Mutational analysis of a minibinder against RlmM

The target is the 23S rRNA (cytidine(2498)-2'-O)-methyltransferase RlmM from Alteromonadales.

Target sequence, possibly a single domain of the enzyme: MTAVDLGACPGGWTYQLVSRGINVEAVDNGAMAESLMATGLVKYQAADGFKYKPLDGHVDWLVCDMIEKPERVAQLMTDWLCSRKATSTIFNLKLPMKQRFQTVKALISTIIDALNERQIKHKLSAKHLYHDRDEITVIILTGAHLIQ

Starting binder sequence: MTEEQKNEVFDAIADGAGDEENEFIGTVEGYVEAALKAIDELEIDAETRKEALEFLLENSDLISDEFAEAIRKLLAAQ

The predicted pose of the binder on its target:
Amino acid sequence: MTAVDLGACPGGWTYQLVSRGINVEAVDNGAMAESLMATGLVKYQAADGFKYKPLDGHVDWLVCDMIEKPERVAQLMTDWLCSRKATSTIFNLKLPMKQRFQTVKALISTIIDALNERQIKHKLSAKHLYHDRDEITVIILTGAHLIQ
Amino acid sequence: MTEEQKNEVFDAIADGAGDEENEFIGTVEGYVEAALKAIDELEIDAETRKEALEFLLENSDLISDEFAEAIRKLLAAQ
């Protein structure tokens, strides 16, 4: 199983993926932890995450924790799913301190509309990370990951 | 509920859930407990609390399946 981690450094999500035996293309400009690099499962890519393309054209998982406007992140994740560069994605959206509900609904509606327009069957869920009250973690499953 | 009330409920859950350890595959029971506690701390009457819980079920795509199930159980017990 393969993954791309956009905004990977210092390596929190890459660590989780590697612990499951997943090969990771880790995209950032910072340093990765030496223990992660020593696993042999991480290929570091010093690149712009918004322009990056997976080395073999496709990965099973795209994860993204880049600090950017949530609309830009959502658009990028949607583009990867619609272009089949990734089967599924897990990403963070930074929310405002107030009016989080309407902000989240608008972002999710935009994503779902784009996926439906391209006829991509999906399951979307959102989860709170208890340490990051102003973020929501979105998971979008497509393709073979929808079995269950 | 008004749009302002919907935002207030969701903001309360987000603010109240901040201190539980949760990992990529962490425990959902801790998350559910923190979210329910945050609703209880809104200091609202029983009817308004019921409306808030119903609003969250109407938007179950934004909460965990376990939290939605806990809400269903609470509403069924009334």

All structures and changes in binding described here are computed predictions, not measurements.

Variant F10E/E20L of the binder is predicted to lower affinity sharply relative to the starting design. Originally F10, in helix 1, rests against target R100 and F101, while the loop residue E20 only grazes target H131. The variant cannot be placed reliably on the target, so its contacts are unknown. Exchanging an aromatic ring for a carboxylate beside target F101 plausibly removes useful nonpolar surface.

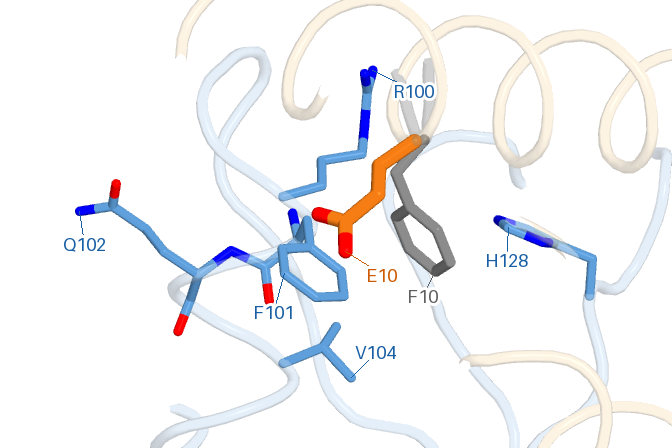
F10E laid onto the earlier pose near target R100 and F101, with the old side chain in gray, the new one in orange and target residues in blue. Only one of the repeated predictions is pictured each time, with dashes for its possible hydrogen bonds; the text goes by what most predictions agree on, which may be fewer bonds.

The predicted effect of F10E/Y31L on binding is negative. Besides the ring at position 10, this variant removes the helix 2 tyrosine that lies against target Y130. Its placement is again uncertain. Two unfavorable variants now share F10E, which casts suspicion on the glutamate without isolating it.

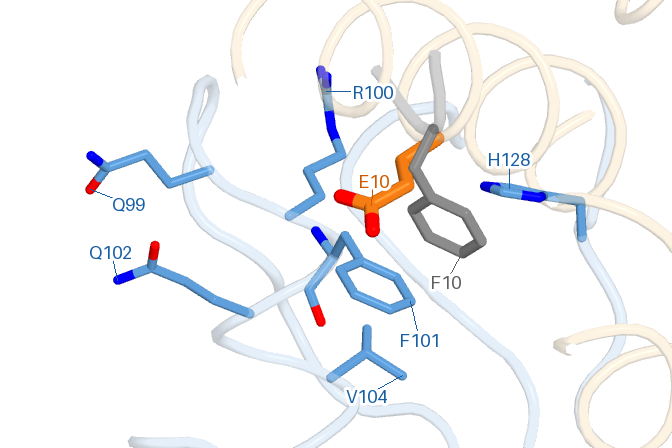
F10E laid onto the earlier pose, with target R100, F101 and V104.

Following N7E/I25N/A34I, the modelled complex is less stable. In the starting design, N7 of helix 1 contacts target Q99 and hydrogen bonds to target Q102 and the backbone of F101 and Q102. Binder I25 and A34 make no lasting contact. No dependable pose emerges, but glutamate is longer than asparagine and lacks its amide donor, so it may fit this polar site poorly.

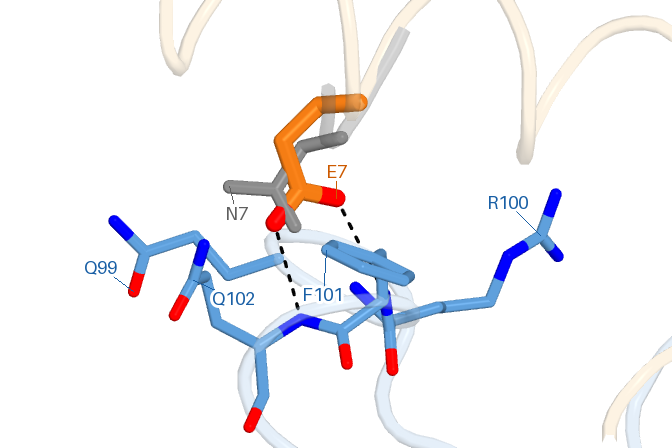
N7E beside target Q99, F101 and Q102.

If the binder is given F10Y/Y31W/L62F, it is predicted to bind the target much worse. All three mutations enlarge interface residues, including L62 of helix 3, which lies against target F101 and V104. Crowding is conceivable, but without a trustworthy pose the cause remains open.

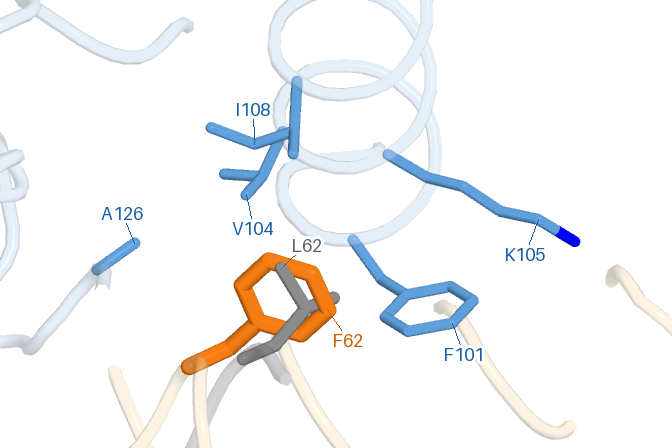
L62F near target F101, V104, K105 and I108.

Variant D11N/Y31W is predicted to be strongly affinity-lowering. Binder D11, in helix 1, originally contacts target K98, hydrogen bonds to the backbone of target Q99 and R100, and forms a salt bridge with R100. The variant's pose is unresolved. Neutral asparagine cannot form that salt bridge, although the bulkier ring at position 31 may also contribute.

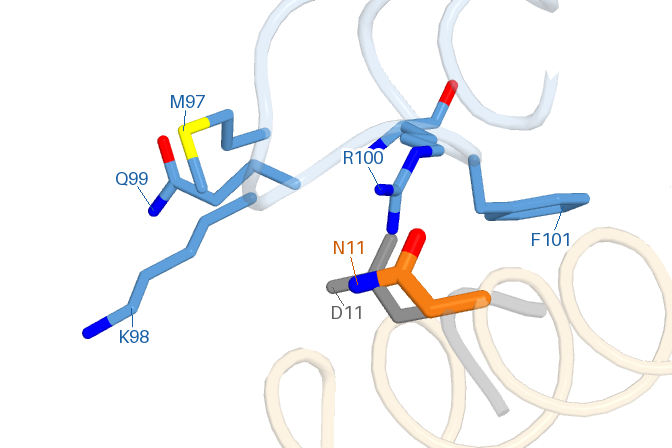
D11N laid onto the earlier pose, with target K98, Q99 and R100.

The computed effect of E20T/F24L on binding is strongly negative. These binder loop residues originally only brush target H131 and Q16, respectively, and the variant has no reliable placement. Such marginal contacts do not explain the loss, and the starting design remains the best design so far.

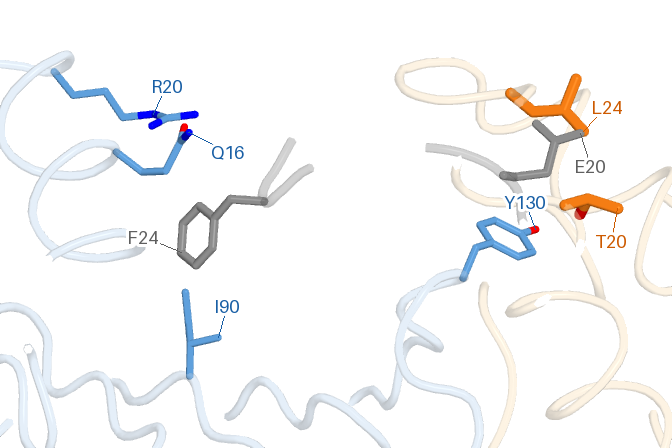
F24L and E20T laid onto the earlier pose, with target Q16, R20 and Y130.

Following A14L/F24G, the complex is predicted to be more stable. Leucine in helix 1 meets the same target residues as alanine, R100 and H128, and probably fills the space between them more completely. Binder G24 makes no steady contact. The pose shifts, adding a hydrogen bond from the backbone of binder D11 to target R100 and bringing binder S64 against target Y130. Either mutation could be responsible, and both are carried forward.

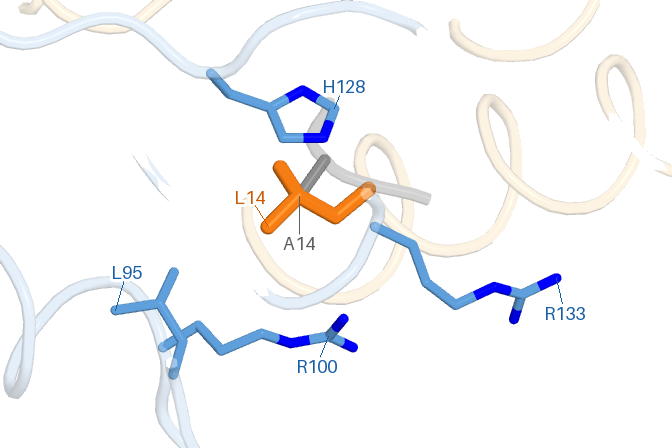
A14L with target R100, H128 and R133.

Given D15E/Y31R/S64A, the binder is predicted to bind worse than the best design so far. Binder E15 preserves the salt bridges of D15 with target R100 and R133, and R31 stays against target Y130 while adding a hydrogen bond to its backbone. However, A64 gives up the serine's contact with target Y130, and the backbone of binder D11 loses its bond to target R100. These losses may outweigh the new bond.

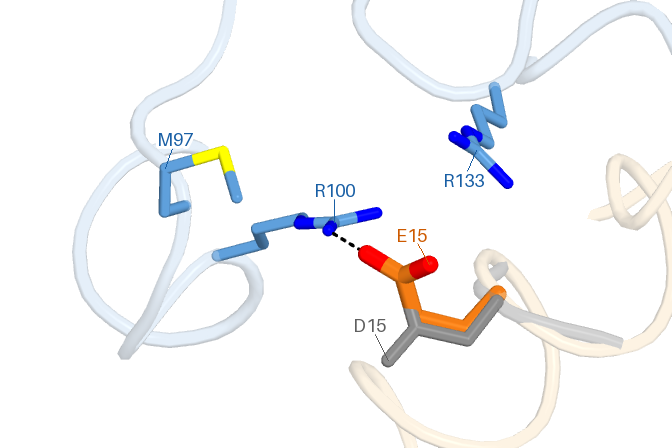
D15E with target M97, R100 and R133.

Variant V9L/F10Y/L36N/D61R is predicted to be affinity-enhancing. Binder Y10 retains the phenylalanine's contacts with target R100 and F101 and also reaches target H128, to which it hydrogen bonds. In helix 3, where D61 scarcely met the target, the backbone of R61 bonds to target K127. Binder positions 9 and 36 remain out of contact. Elsewhere, binder I25 replaces V28 against target Y130, and binder K6 and N7 lose interactions with target F101.

Tyrosine plausibly suits this site by adding a polar tip to a nonpolar ring. Its earlier appearance with Y31W/L62F was unfavorable, so any benefit depends on context. All four mutations are retained.

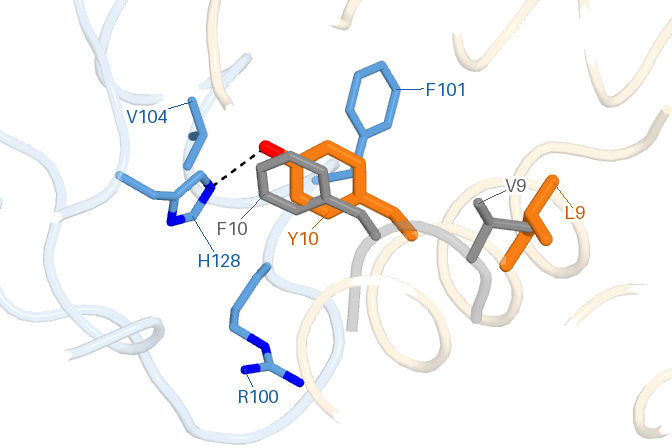
F10Y and V9L, with target R100, F101 and H128.

The expected effect of D11E/L14F/L62F on binding is negative. Binder E11 still bonds to the target backbone but loses the salt bridge with R100. F14 spreads onto target F101, V104 and I136, while F62 extends to target K105 and I108, its backbone bond moving from target H128 to A126. The binder shifts, and its N7 loses contacts with target Q99 and Q102. The added nonpolar surface apparently fails to compensate for the disturbed polar interactions of helix 1.

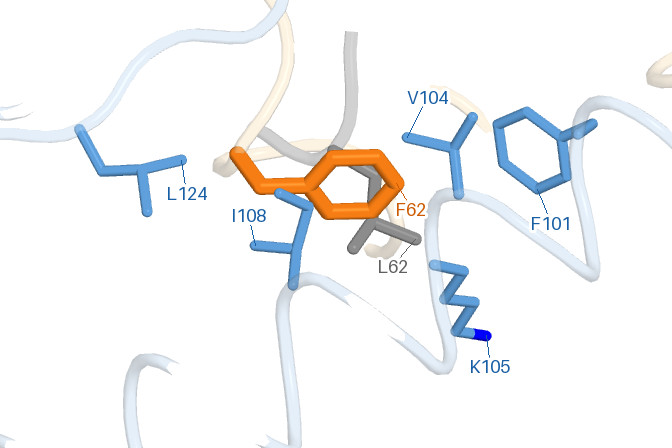
L62F near target F101, K105 and I108, with the old binder laid onto the new pose.

Following Y10V/L62F, the modelled complex is far less stable. Binder V10 touches only target F101, forfeiting the tyrosine's contacts with R100 and H128. F62 leaves target V104 and A126 for F101, K105, I108 and L124. In the shifted pose, binder I63 gains backbone bonds to target K127 and H128, but binder N7 and D11 lose contacts with target Q99 and K98. Valine seems too short to span its site, and phenylalanine may be too bulky for position 62.

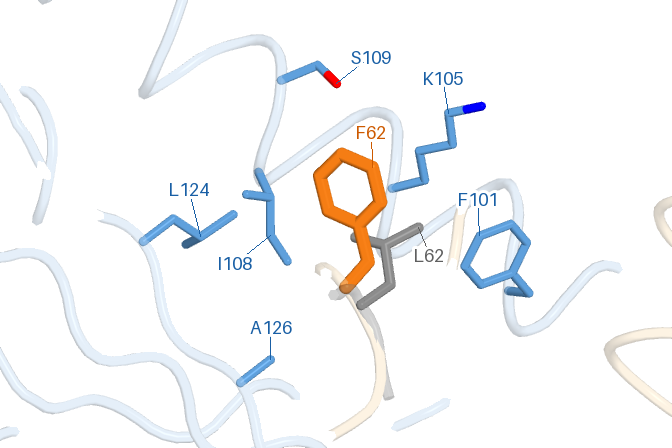
L62F near target K105, I108 and L124, with the old binder laid onto the new pose.

With L14Y/I25V/I63W, the binder is expected to bind much worse. Binder Y14 keeps target R100 and H128, but exchanges the leucine's interactions with R133 for contact with H131 and a bond to the E135 backbone. V25 still touches target Y130 without the former backbone hydrogen bond, and W63 settles against target H128. Although binder K6 and N7 regain target F101, the D11 backbone bond to target R100 and the L62 contact with target V104 disappear. Two large rings near target H128 may prevent close seating.

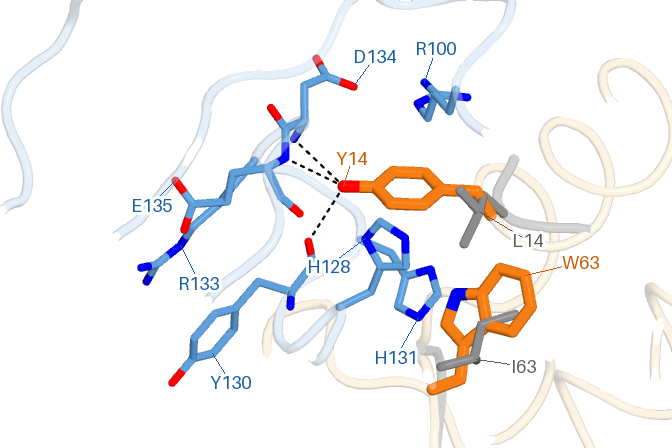
L14Y and I63W, with target R100, H128, H131 and E135.

Variant I25F/G26P/A34I is predicted to enhance affinity. The mutated residues themselves contribute little contact: F25 gives up the isoleucine's interactions with target Y130 and skims L129, P26 skims target H131, and I34 in helix 2 stays off the target. Instead, binder A17 and Y31 now meet target H131, Y31 with a hydrogen bond, while binder L14 leaves target R133. The gain may be indirect, perhaps because proline restricts the loop, but no mutation is isolated. This variant becomes the best design so far.

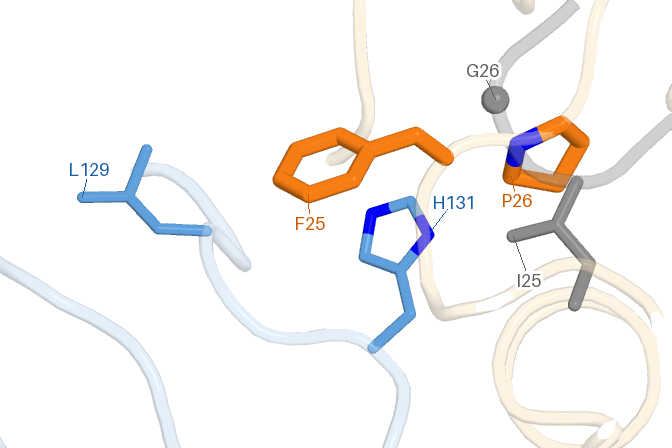
I25F and G26P near target L129 and H131, with the old binder laid onto the new pose.

The predicted effect of A17V/L62V on binding is strongly negative. Binder position 17 moves from target H131 to K127. V62 abandons target V104, A126 and the backbone bond with H128 for K105, I108 and S109. The shifted binder gains a salt bridge from D15 to target R133, but loses the N7 bond to target Q102, the Y10 contact with target H128 and the D11 backbone bond to target R100. Leucine's particular shape, beyond its hydrophobicity, may help hold the binder in register.

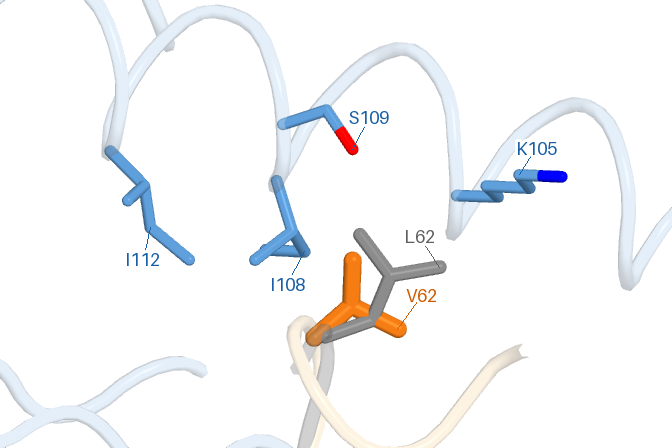
L62V near target K105, I108 and S109, with the old binder laid onto the new pose.

Following A17V/F25A/P26A/Y31V, the complex is expected to be less stable. Binder V17 meets target R133 instead of H131, and V31 loses both the contact and the hydrogen bond that tyrosine made with target H131. The two loop alanines make little or no contact. Release of target H131 is a plausible cause, since valine has neither the tyrosine's reach nor its hydroxyl.

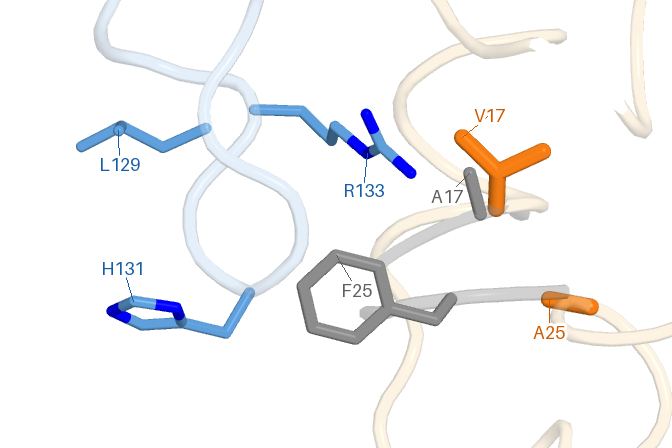
A17V and F25A, with target L129, H131 and R133.

If the binder is given L14A/P26A, it is predicted to bind much worse. Alanine at position 14 only just reaches target R100 and H128, against which leucine sat firmly, and A26 has no steady contact. Binder A17 and Y31 also lose target H131, although neither is mutated. This pair of alanine substitutions is consistent with leucine filling space and proline organizing the loop, but does not separate the two.

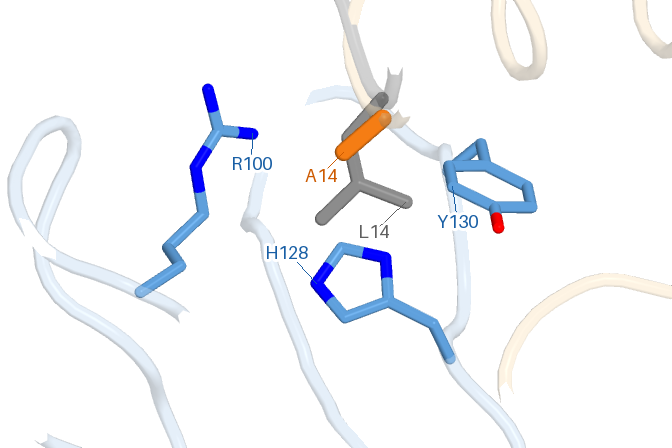
L14A with target R100, H128 and Y130.

Variant N7D/L14F/F55G/L62D is predicted to be affinity-lowering. The binder adopts a different pose, in which its D7 interacts with target Q99 but no longer Q102, and its F14 leaves target R100 for F101, V104, A126 and I136 while retaining H128. In helix 3, G55 loses the phenylalanine's contact with target F101, and D62 leaves the leucine's site to form a salt bridge with target K105. The new contacts appear not to make up for those surrendered.

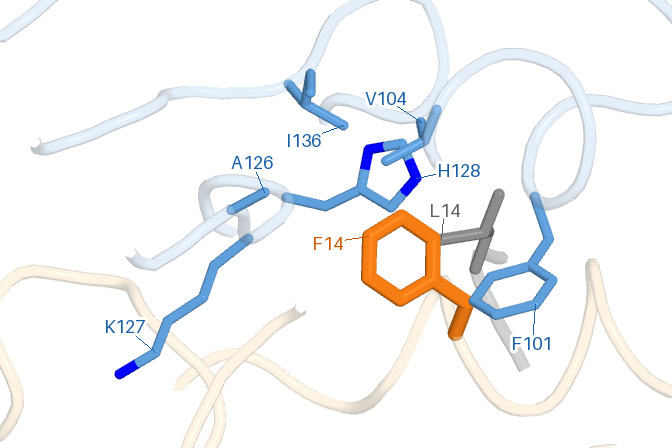
L14F among target F101, V104, H128 and I136, with the old binder laid onto the new pose.

The modelled effect of A17V/F25Q/N59D/L62A on binding is strongly negative. None of the new residues holds a steady contact, so binder position 17 loses target H131, position 59 loses target F101, and position 62 loses target V104, A126 and H128. The pose shifts, breaking the hydrogen bonds of binder N7, Y31 and the D11 backbone to target Q102, H131 and R100, respectively. A truncated side chain and a new charge probably leave helix 3 poorly matched to this nonpolar patch.

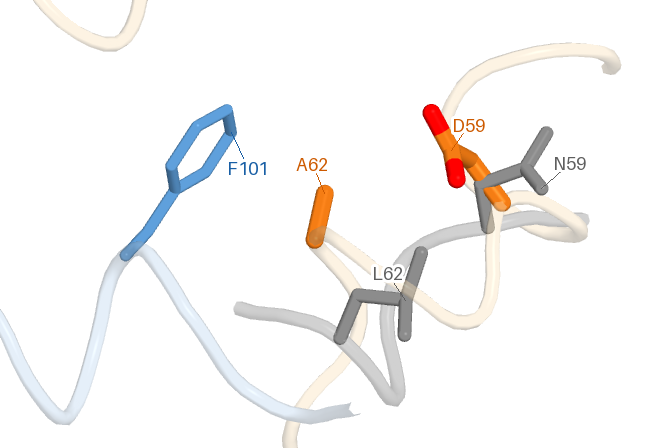
L62A and N59D near target F101, with the old binder laid onto the new pose.

Following G24T/F55Y/R61I, the predicted complex is far less stable. The mutated positions keep their contacts: the T24 backbone bonds to target H131, Y55 lies against target F101, and I61 remains at the fringe of target A126 and K127. Yet binder A17 and Y31 lose target H131, which binder E23 now touches. Threonine may disfavor a loop conformation open to glycine, though the direct contacts do not account for so large a loss.

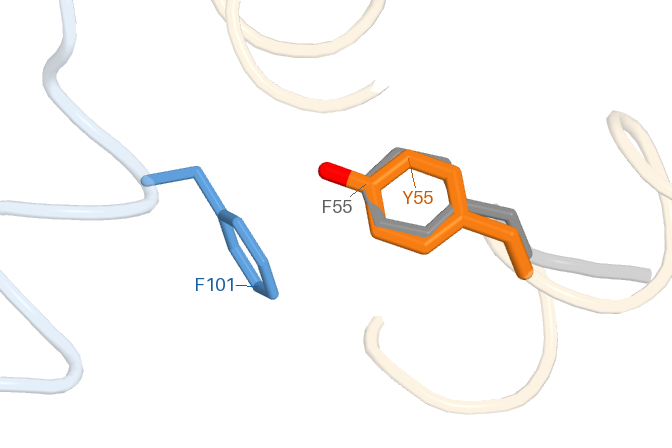
F55Y beside target F101.

The best design overall is therefore V9L/F10Y/A14L/F24G/I25F/G26P/A34I/L36N/D61R. It has a confidently modelled interface and is predicted to bind far better than the starting design.

Final binder sequence: MTEEQKNELYDAILDGAGDEENEGFPTVEGYVEIANKAIDELEIDAETRKEALEFLLENSRLISDEFAEAIRKLLAAQ

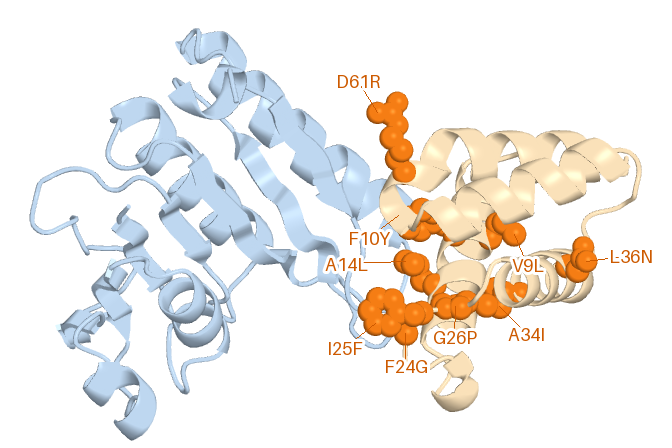
The final complex, with the target in pale blue, the binder in pale orange and side chains that differ from the start as orange spheres.

Because every variant combines mutations, preferences at single positions remain inferences. In helix 1 of the binder, the predictions favor an amide at position 7 for target Q99 and Q102, and aspartates at 11 and 15 for target R100, with D11 also bonding to the target backbone. They favor tyrosine at position 10, spanning target R100, F101 and H128, and leucine at 14, between target R100 and H128. In helix 3, binder F55 and N59 cover target F101, while L62 fits against target V104 and A126 and pairs its backbone with that of H128. Target H131 is best served by a small residue at binder position 17, tyrosine at 31, and a loop containing G24 and P26.

The predictions argue against removing the ring at binder position 10, changing the charge or length of D11, making position 7 acidic, or placing alanine or an aromatic residue at 14. Every variant that replaces A17, Y31 or L62 is also predicted to fare worse. Overall, the models favor side chains that fill their sites while preserving the polar interactions around target R100, Q102 and H131.